# Substitutions in a minibinder against RecG

The target was ATP-dependent DNA helicase RecG.

Target sequence: MILDTISTSTPEVTQEVTPEVRLLTILTSEMTRQQLKEALGLKDNEHFRRAYLIPALDAGLIEMTLPDKPRSSKQKYRLTDKGRLLRDSAN

Starting binder sequence: SNDEDEENKDLWREIARLIRNALRQGDRENLRRLVRWARGLVREHYRDIRRGHHHHDAEIARLIRELERLIRESERALQ

Folding the sequences together gives this model.
Amino acid sequence: MILDTISTSTPEVTQEVTPEVRLLTILTSEMTRQQLKEALGLKDNEHFRRAYLIPALDAGLIEMTLPDKPRSSKQKYRLTDKGRLLRDSAN
Amino acid sequence: SNDEDEENKDLWREIARLIRNALRQGDRENLRRLVRWARGLVREHYRDIRRGHHHHDAEIARLIRELERLIRESERALQ
Repeated sequence: MILDTISTSTPEVTQEVTPEVRLLTILTSEMTRQQLKEALGLKDNEHFRRAYLIPALDAGLIEMTLPDKPRSSKQKYRLTDKGRLLRDSAN
Repeated sequence: SNDEDEENKDLWREIARLIRNALRQGDRENLRRLVRWARGLVREHYRDIRRGHHHHDAEIARLIRELERLIRESERALQ
């Protein structure tokens, strides 16, 4: 018998916060990749990139402050207008 | 290092995928952001080559050419 066969139809239980939505909630102004990783409690660069950074960029929710120098150690990320709207609408 | 090279290849593949997706969806605002990012990656790659800080890698060369093609296609779409 599998203990994991629990119904998830109740609204209270299962609203999953996606990784990119978590990113939006911690991004206060302009933050470096390292600051974002630390705020999310992440140590793995690949996991951060695949699970958080790329999805947020794909959805147009964040942008680079130095797009002409993508590998700069001074690179930071900030919310786009779409990202701010989404964050603010999530009360 | 080899780990950095593999991460760069993965990044270049990812941005190419994101650009193709933005082109398909007609997402012009995100397409502009992604193209600027891709142009930066291409510029940094050629700067490294000119400085002699980069070893030739055939797969990297193919990925950069693919990004260049996508950039040109995207710029035409954004006109």

All structures and binding effects described here were computed rather than measured.

## E44->M

The E44->M substitution, in binder helix 2, would probably compromise binding relative to the parent sequence (the best design so far). It exchanged a carboxylate for a nonpolar thioether. Neither design could be placed reliably on the target, so contacts could not explain the loss.

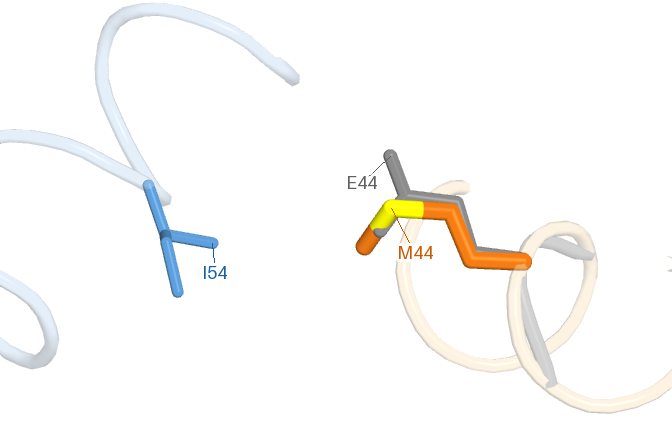
E44->M near target I54, with the parent overlaid on the mutant pose, the old side chain in gray, the new one in orange and target residues in blue. Here and below, any dashes link polar atoms that lie close in one sampled model; only those that persist from model to model count as bonds in the text.

## L11->Y

The predicted result of L11->Y was poorer binding. A larger aromatic side chain replaced leucine in binder helix 1, but the binding mode remained uncertain and the cause was unresolved.

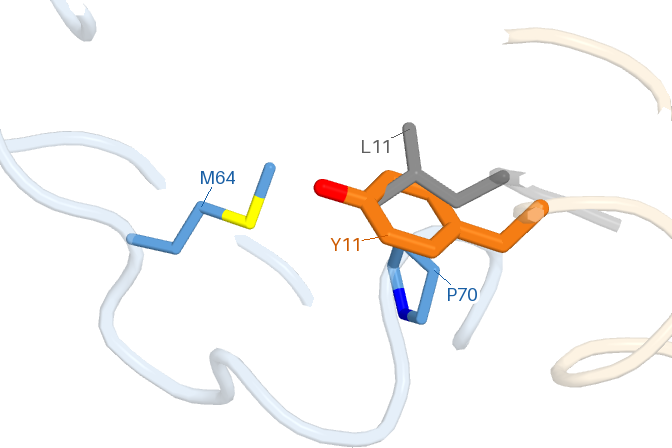
L11->Y near target M64 and P70, with the parent overlaid on the mutant pose.

## L18->E

In the predictions, the L18->E mutant looked like a step backward. It put a negative charge at a hydrophobic position in binder helix 1, with no dependable contacts to compare before or after.

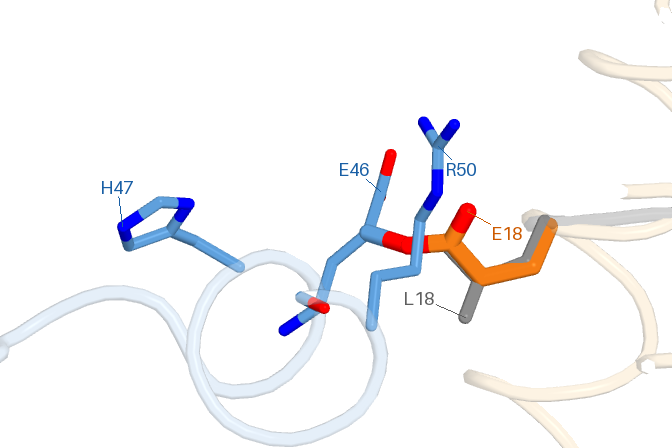
L18->E near target E46, H47 and R50, with the parent overlaid on the mutant pose.

## D10->L

D10->L was predicted to make the binder bind the target worse. The loss of an acidic group from helix 1 may have mattered, although neither complex was defined well enough to tell.

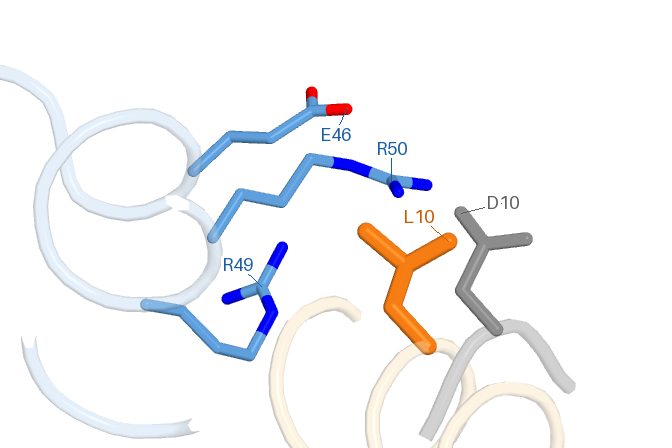
D10->L with target E46, R49 and R50.

## E44->K

The E44->K mutant was a weaker predicted binder than the parent sequence. This charge reversal in helix 2 left the binding mode unsettled. Both methionine and lysine had fared worse than glutamate, suggesting a preference for the acid, and the starting design remained the parent sequence.

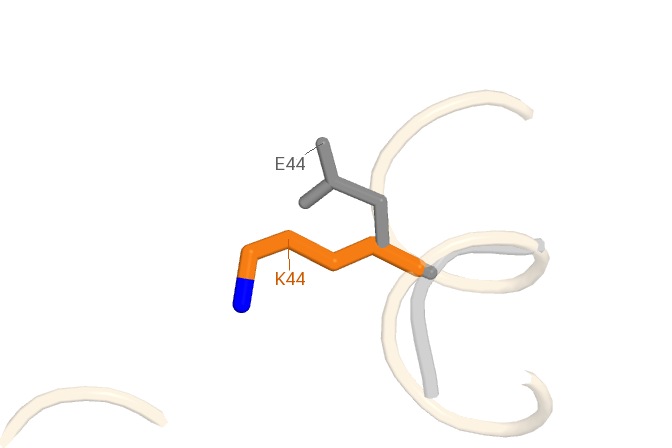
E44->K with the parent overlaid on the mutant pose and no target residue near enough to draw.

## E14->D

Much tighter binding was computed for E14->D. The binder now adopted a well-defined pose, in which D14 on helix 1 formed a salt bridge with target R49 and packed against target I54. Aspartate keeps the charge of glutamate but is one methylene shorter, so the gain plausibly came from holding a less mobile carboxylate at a suitable distance from the target helix. The substitution was carried forward.

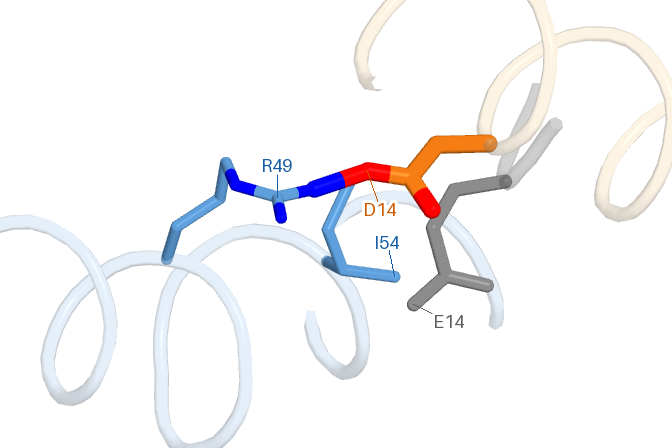
E14->D with target R49 and I54.

## L18->K

Introducing L18->K would probably compromise binding severely. In the parent sequence, L18 on binder helix 1 lay against target I54, L57 and D58, whereas the mutant had no reliable placement. Despite the nearby acid, lysine likely paid a high price for bringing its charge into a largely hydrophobic patch. Together with the earlier glutamate mutant, this argued against either charge here, and leucine was retained.

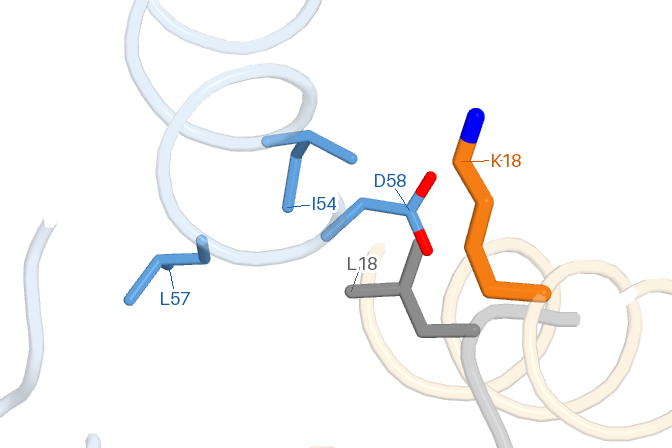
L18->K with target I54, L57 and D58.

## N30->Y

For N30->Y, the overall prediction was far poorer binding. N30 on binder helix 2 had hydrogen-bonded to the backbone of target L57 and D58 and rested against G60, where the target helix gives way to a loop. With tyrosine, the defined pose was lost. The ring was probably too bulky for this close approach and could not reproduce the bonds of the small amide, which was retained.

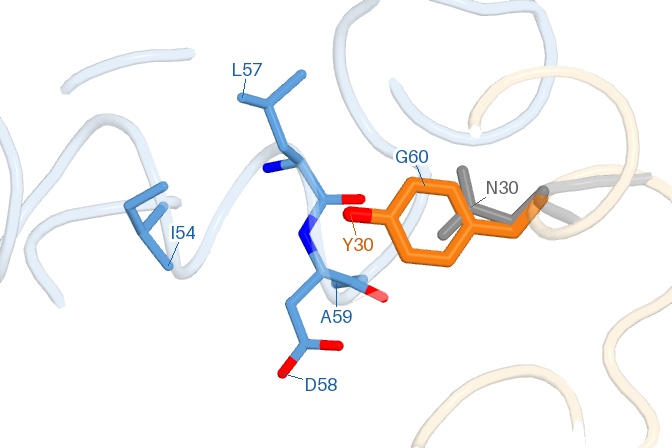
N30->Y near target I54, L57, D58, A59 and G60, with the mutant overlaid on the parent pose.

## D10->E

The D10->E mutant looked essentially neutral for predicted binding. D10 on binder helix 1 had only grazed target R49, while the longer glutamate formed a salt bridge with it. The new pairing may have added little because binder D14 already engaged that arginine. The parent sequence kept D10.

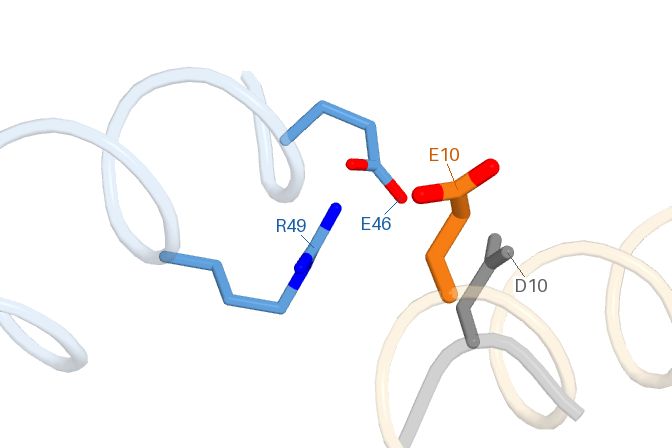
D10->E with target E46 and R49.

## Q25->R

Q25->R was predicted to make the binder bind better. Q25 on binder helix 1 had made no persistent target contact, but R25 formed a salt bridge with target D58 and a hydrogen bond to its backbone. The reach and positive charge of arginine apparently let it engage both parts of this acidic residue. The substitution joined D14 in the parent sequence.

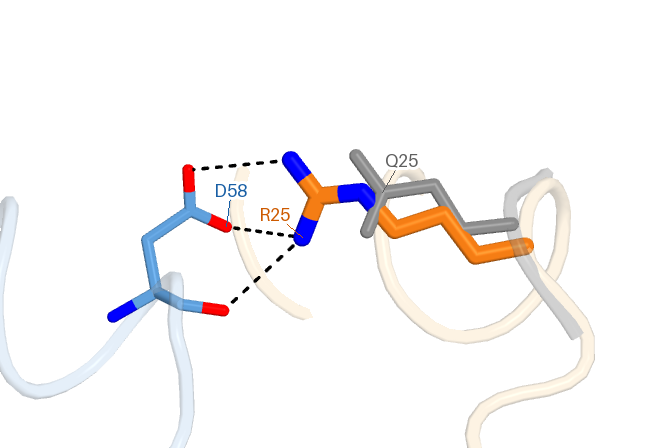
Q25->R with target D58.

## R36->W

The R36->W mutant was modelled as a weaker binder than the parent sequence. Both side chains at this helix 2 position packed against target P67, but the mutant lost a hydrogen bond between binder E44 and the backbone of target R71. The rigid indole may have shifted the helix against this target loop. Arginine was retained.

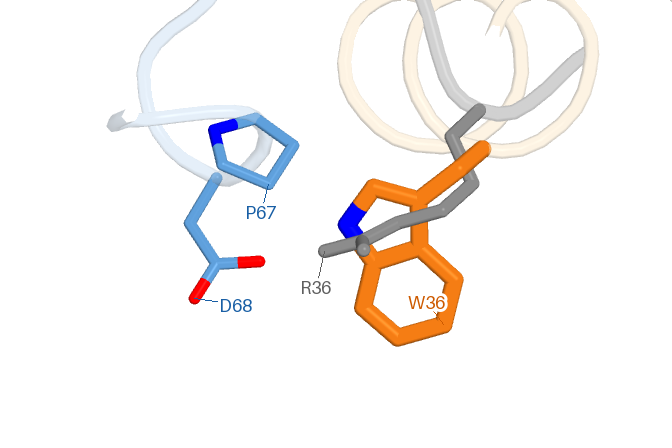
R36->W with target P67 and D68.

## A58->R

Essentially unaltered binding was computed for A58->R. Neither alanine nor arginine at this position in binder helix 3 made lasting contact with the target, so the added charge presumably had no partner there. It was not adopted.

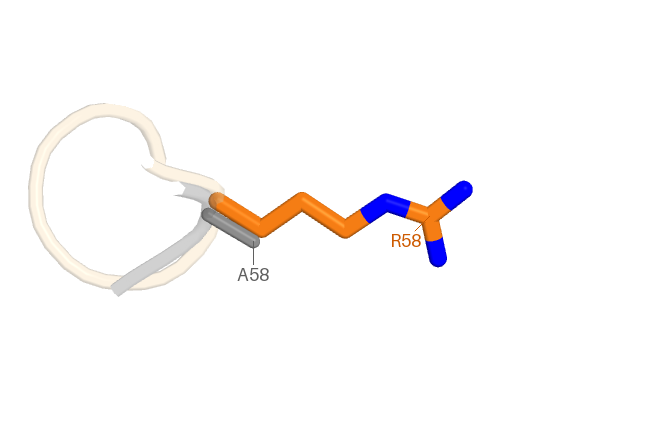
A58->R, with no target residue near enough to draw.

## R36->E

With R36->E, binding would probably be about the same. Glutamate on binder helix 2 preserved the packing against target P67, presumably through its methylene groups. Since charge reversal was tolerated and tryptophan was not, shape seemed to matter more than charge here. The parent sequence was unchanged.

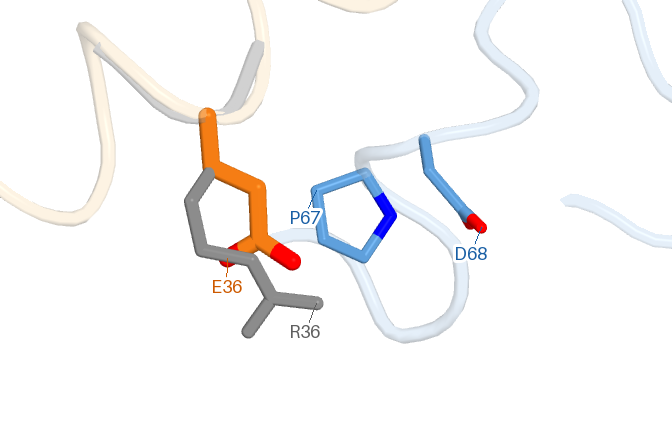
R36->E with target P67 and D68.

## W37->Q

On balance, W37->Q left predicted binding unaffected. W37 on binder helix 2 had packed against target L57, M64 and P70, whereas glutamine touched M64 and P67. Elsewhere, binder D10, L11 and E44 gained packing against target R49, P70 and K69, respectively. These gains may have offset the loss of the large hydrophobic ring. The substitution was not carried forward.

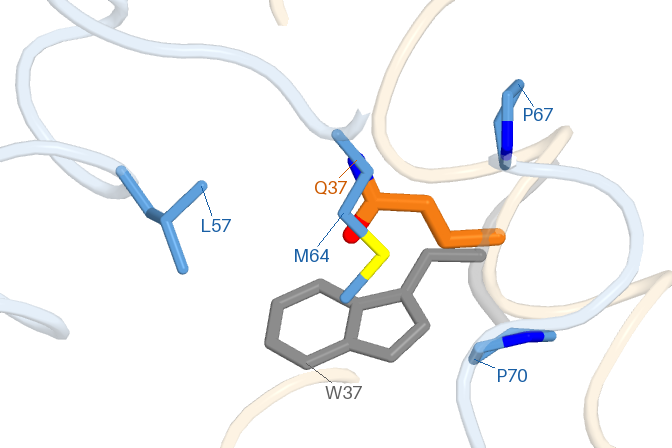
W37->Q with target L57, M64, P67 and P70.

## H56->G

The H56->G mutant appeared to be neither a gain nor a loss in the predictions. This binder loop position had no stable target contact with either residue. A salt bridge between binder D10 and target R49, present in the current parent sequence, disappeared, again suggesting that this pairing contributed little. Histidine was kept.

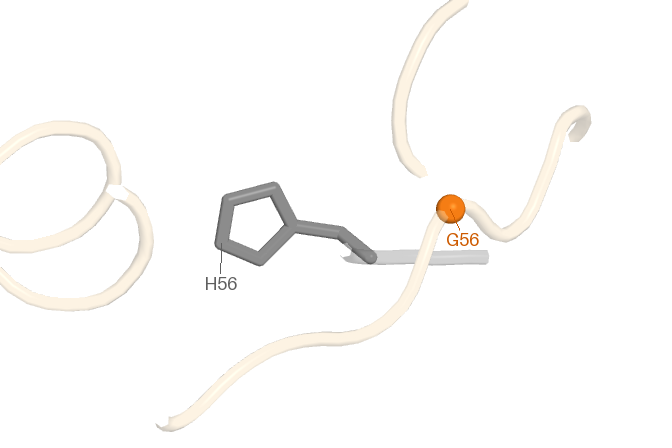
H56->G, with no target residue near enough to draw.

## R43->K

R43->K made no appreciable difference to modelled binding. R43 on binder helix 2 had hydrogen-bonded to the backbone of target D68, while lysine kept the charge but made no sustained contact. That bond therefore seemed dispensable, although the parent sequence kept R43.

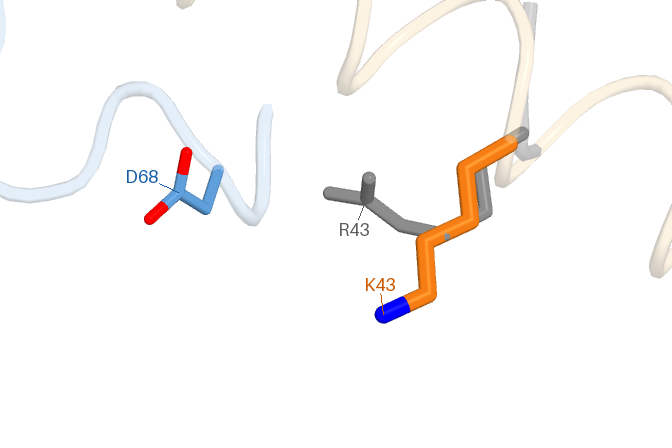
R43->K with target D68.

## W37->V

The W37->V mutant was a stronger predicted binder than the parent sequence. Valine on binder helix 2 gave up target L57, kept M64 and P70, and added P67. Binder D10, L11 and E44 again gained packing against target R49, P70 and K69, respectively, suggesting that a smaller residue let the helices settle closer.

Glutamine had produced the same secondary contacts without a benefit, so these alone did not explain the improvement. Valine probably did better because it was also nonpolar and maintained contact with target P70. The substitution was carried forward.

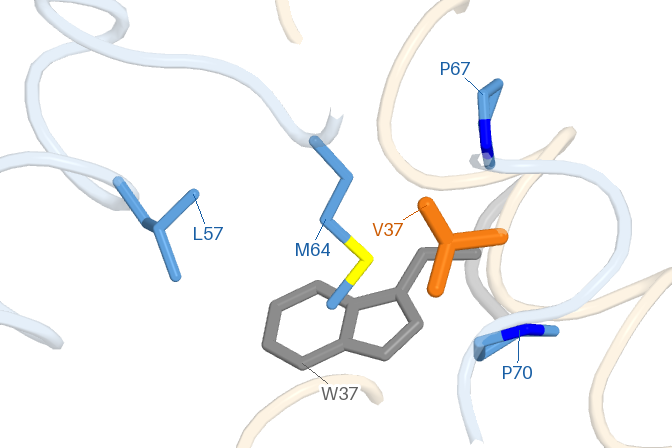
W37->V with target L57, M64, P67 and P70.

## E14->D, Q25->R and W37->V combined

The best design carried these three substitutions. It had a confidently modelled interface and was predicted to bind far better than the starting design.

Final binder sequence: SNDEDEENKDLWRDIARLIRNALRRGDRENLRRLVRVARGLVREHYRDIRRGHHHHDAEIARLIRELERLIRESERALQ

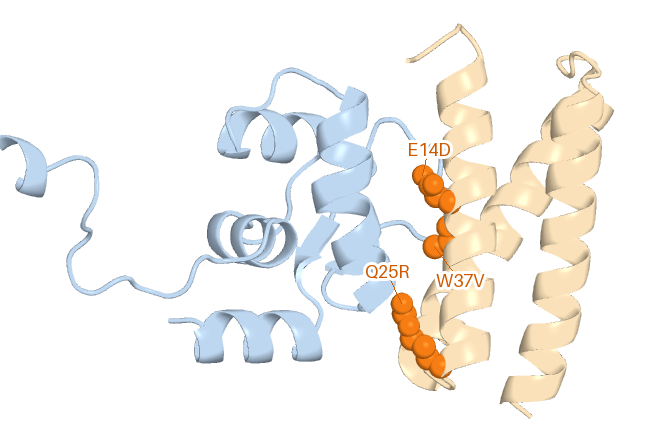
The whole final complex, with the target in pale blue, the binder in pale orange and the side chains changed by E14->D, Q25->R and W37->V as orange spheres.

Against the helical part of the target site, the predictions favored a hydrophobic contact flanked by well-fitted polar groups. Binder L18 covered target I54 and L57, and the short acid D14 paired with target R49. Binder R25 supplied a long, basic partner for target D58, while the small amide of binder N30 bonded to the target backbone. Binder N21 and R33 also engaged target D58 and E63, respectively, but were never varied.

Along target M64 to R71, the predictions favored a compact hydrophobic residue at binder position 37, with binder L11 and L41 also lying against target P70. Glutamate was preferred at binder position 44, where it joined binder D48 in forming salt bridges with target R71.

The predictions disfavored a charge at binder position 18, large aromatic rings at positions 11, 30 and 36, and removal of the acid at position 10 or 44. The substitutions tried at binder positions 43, 56 and 58 made little computed difference.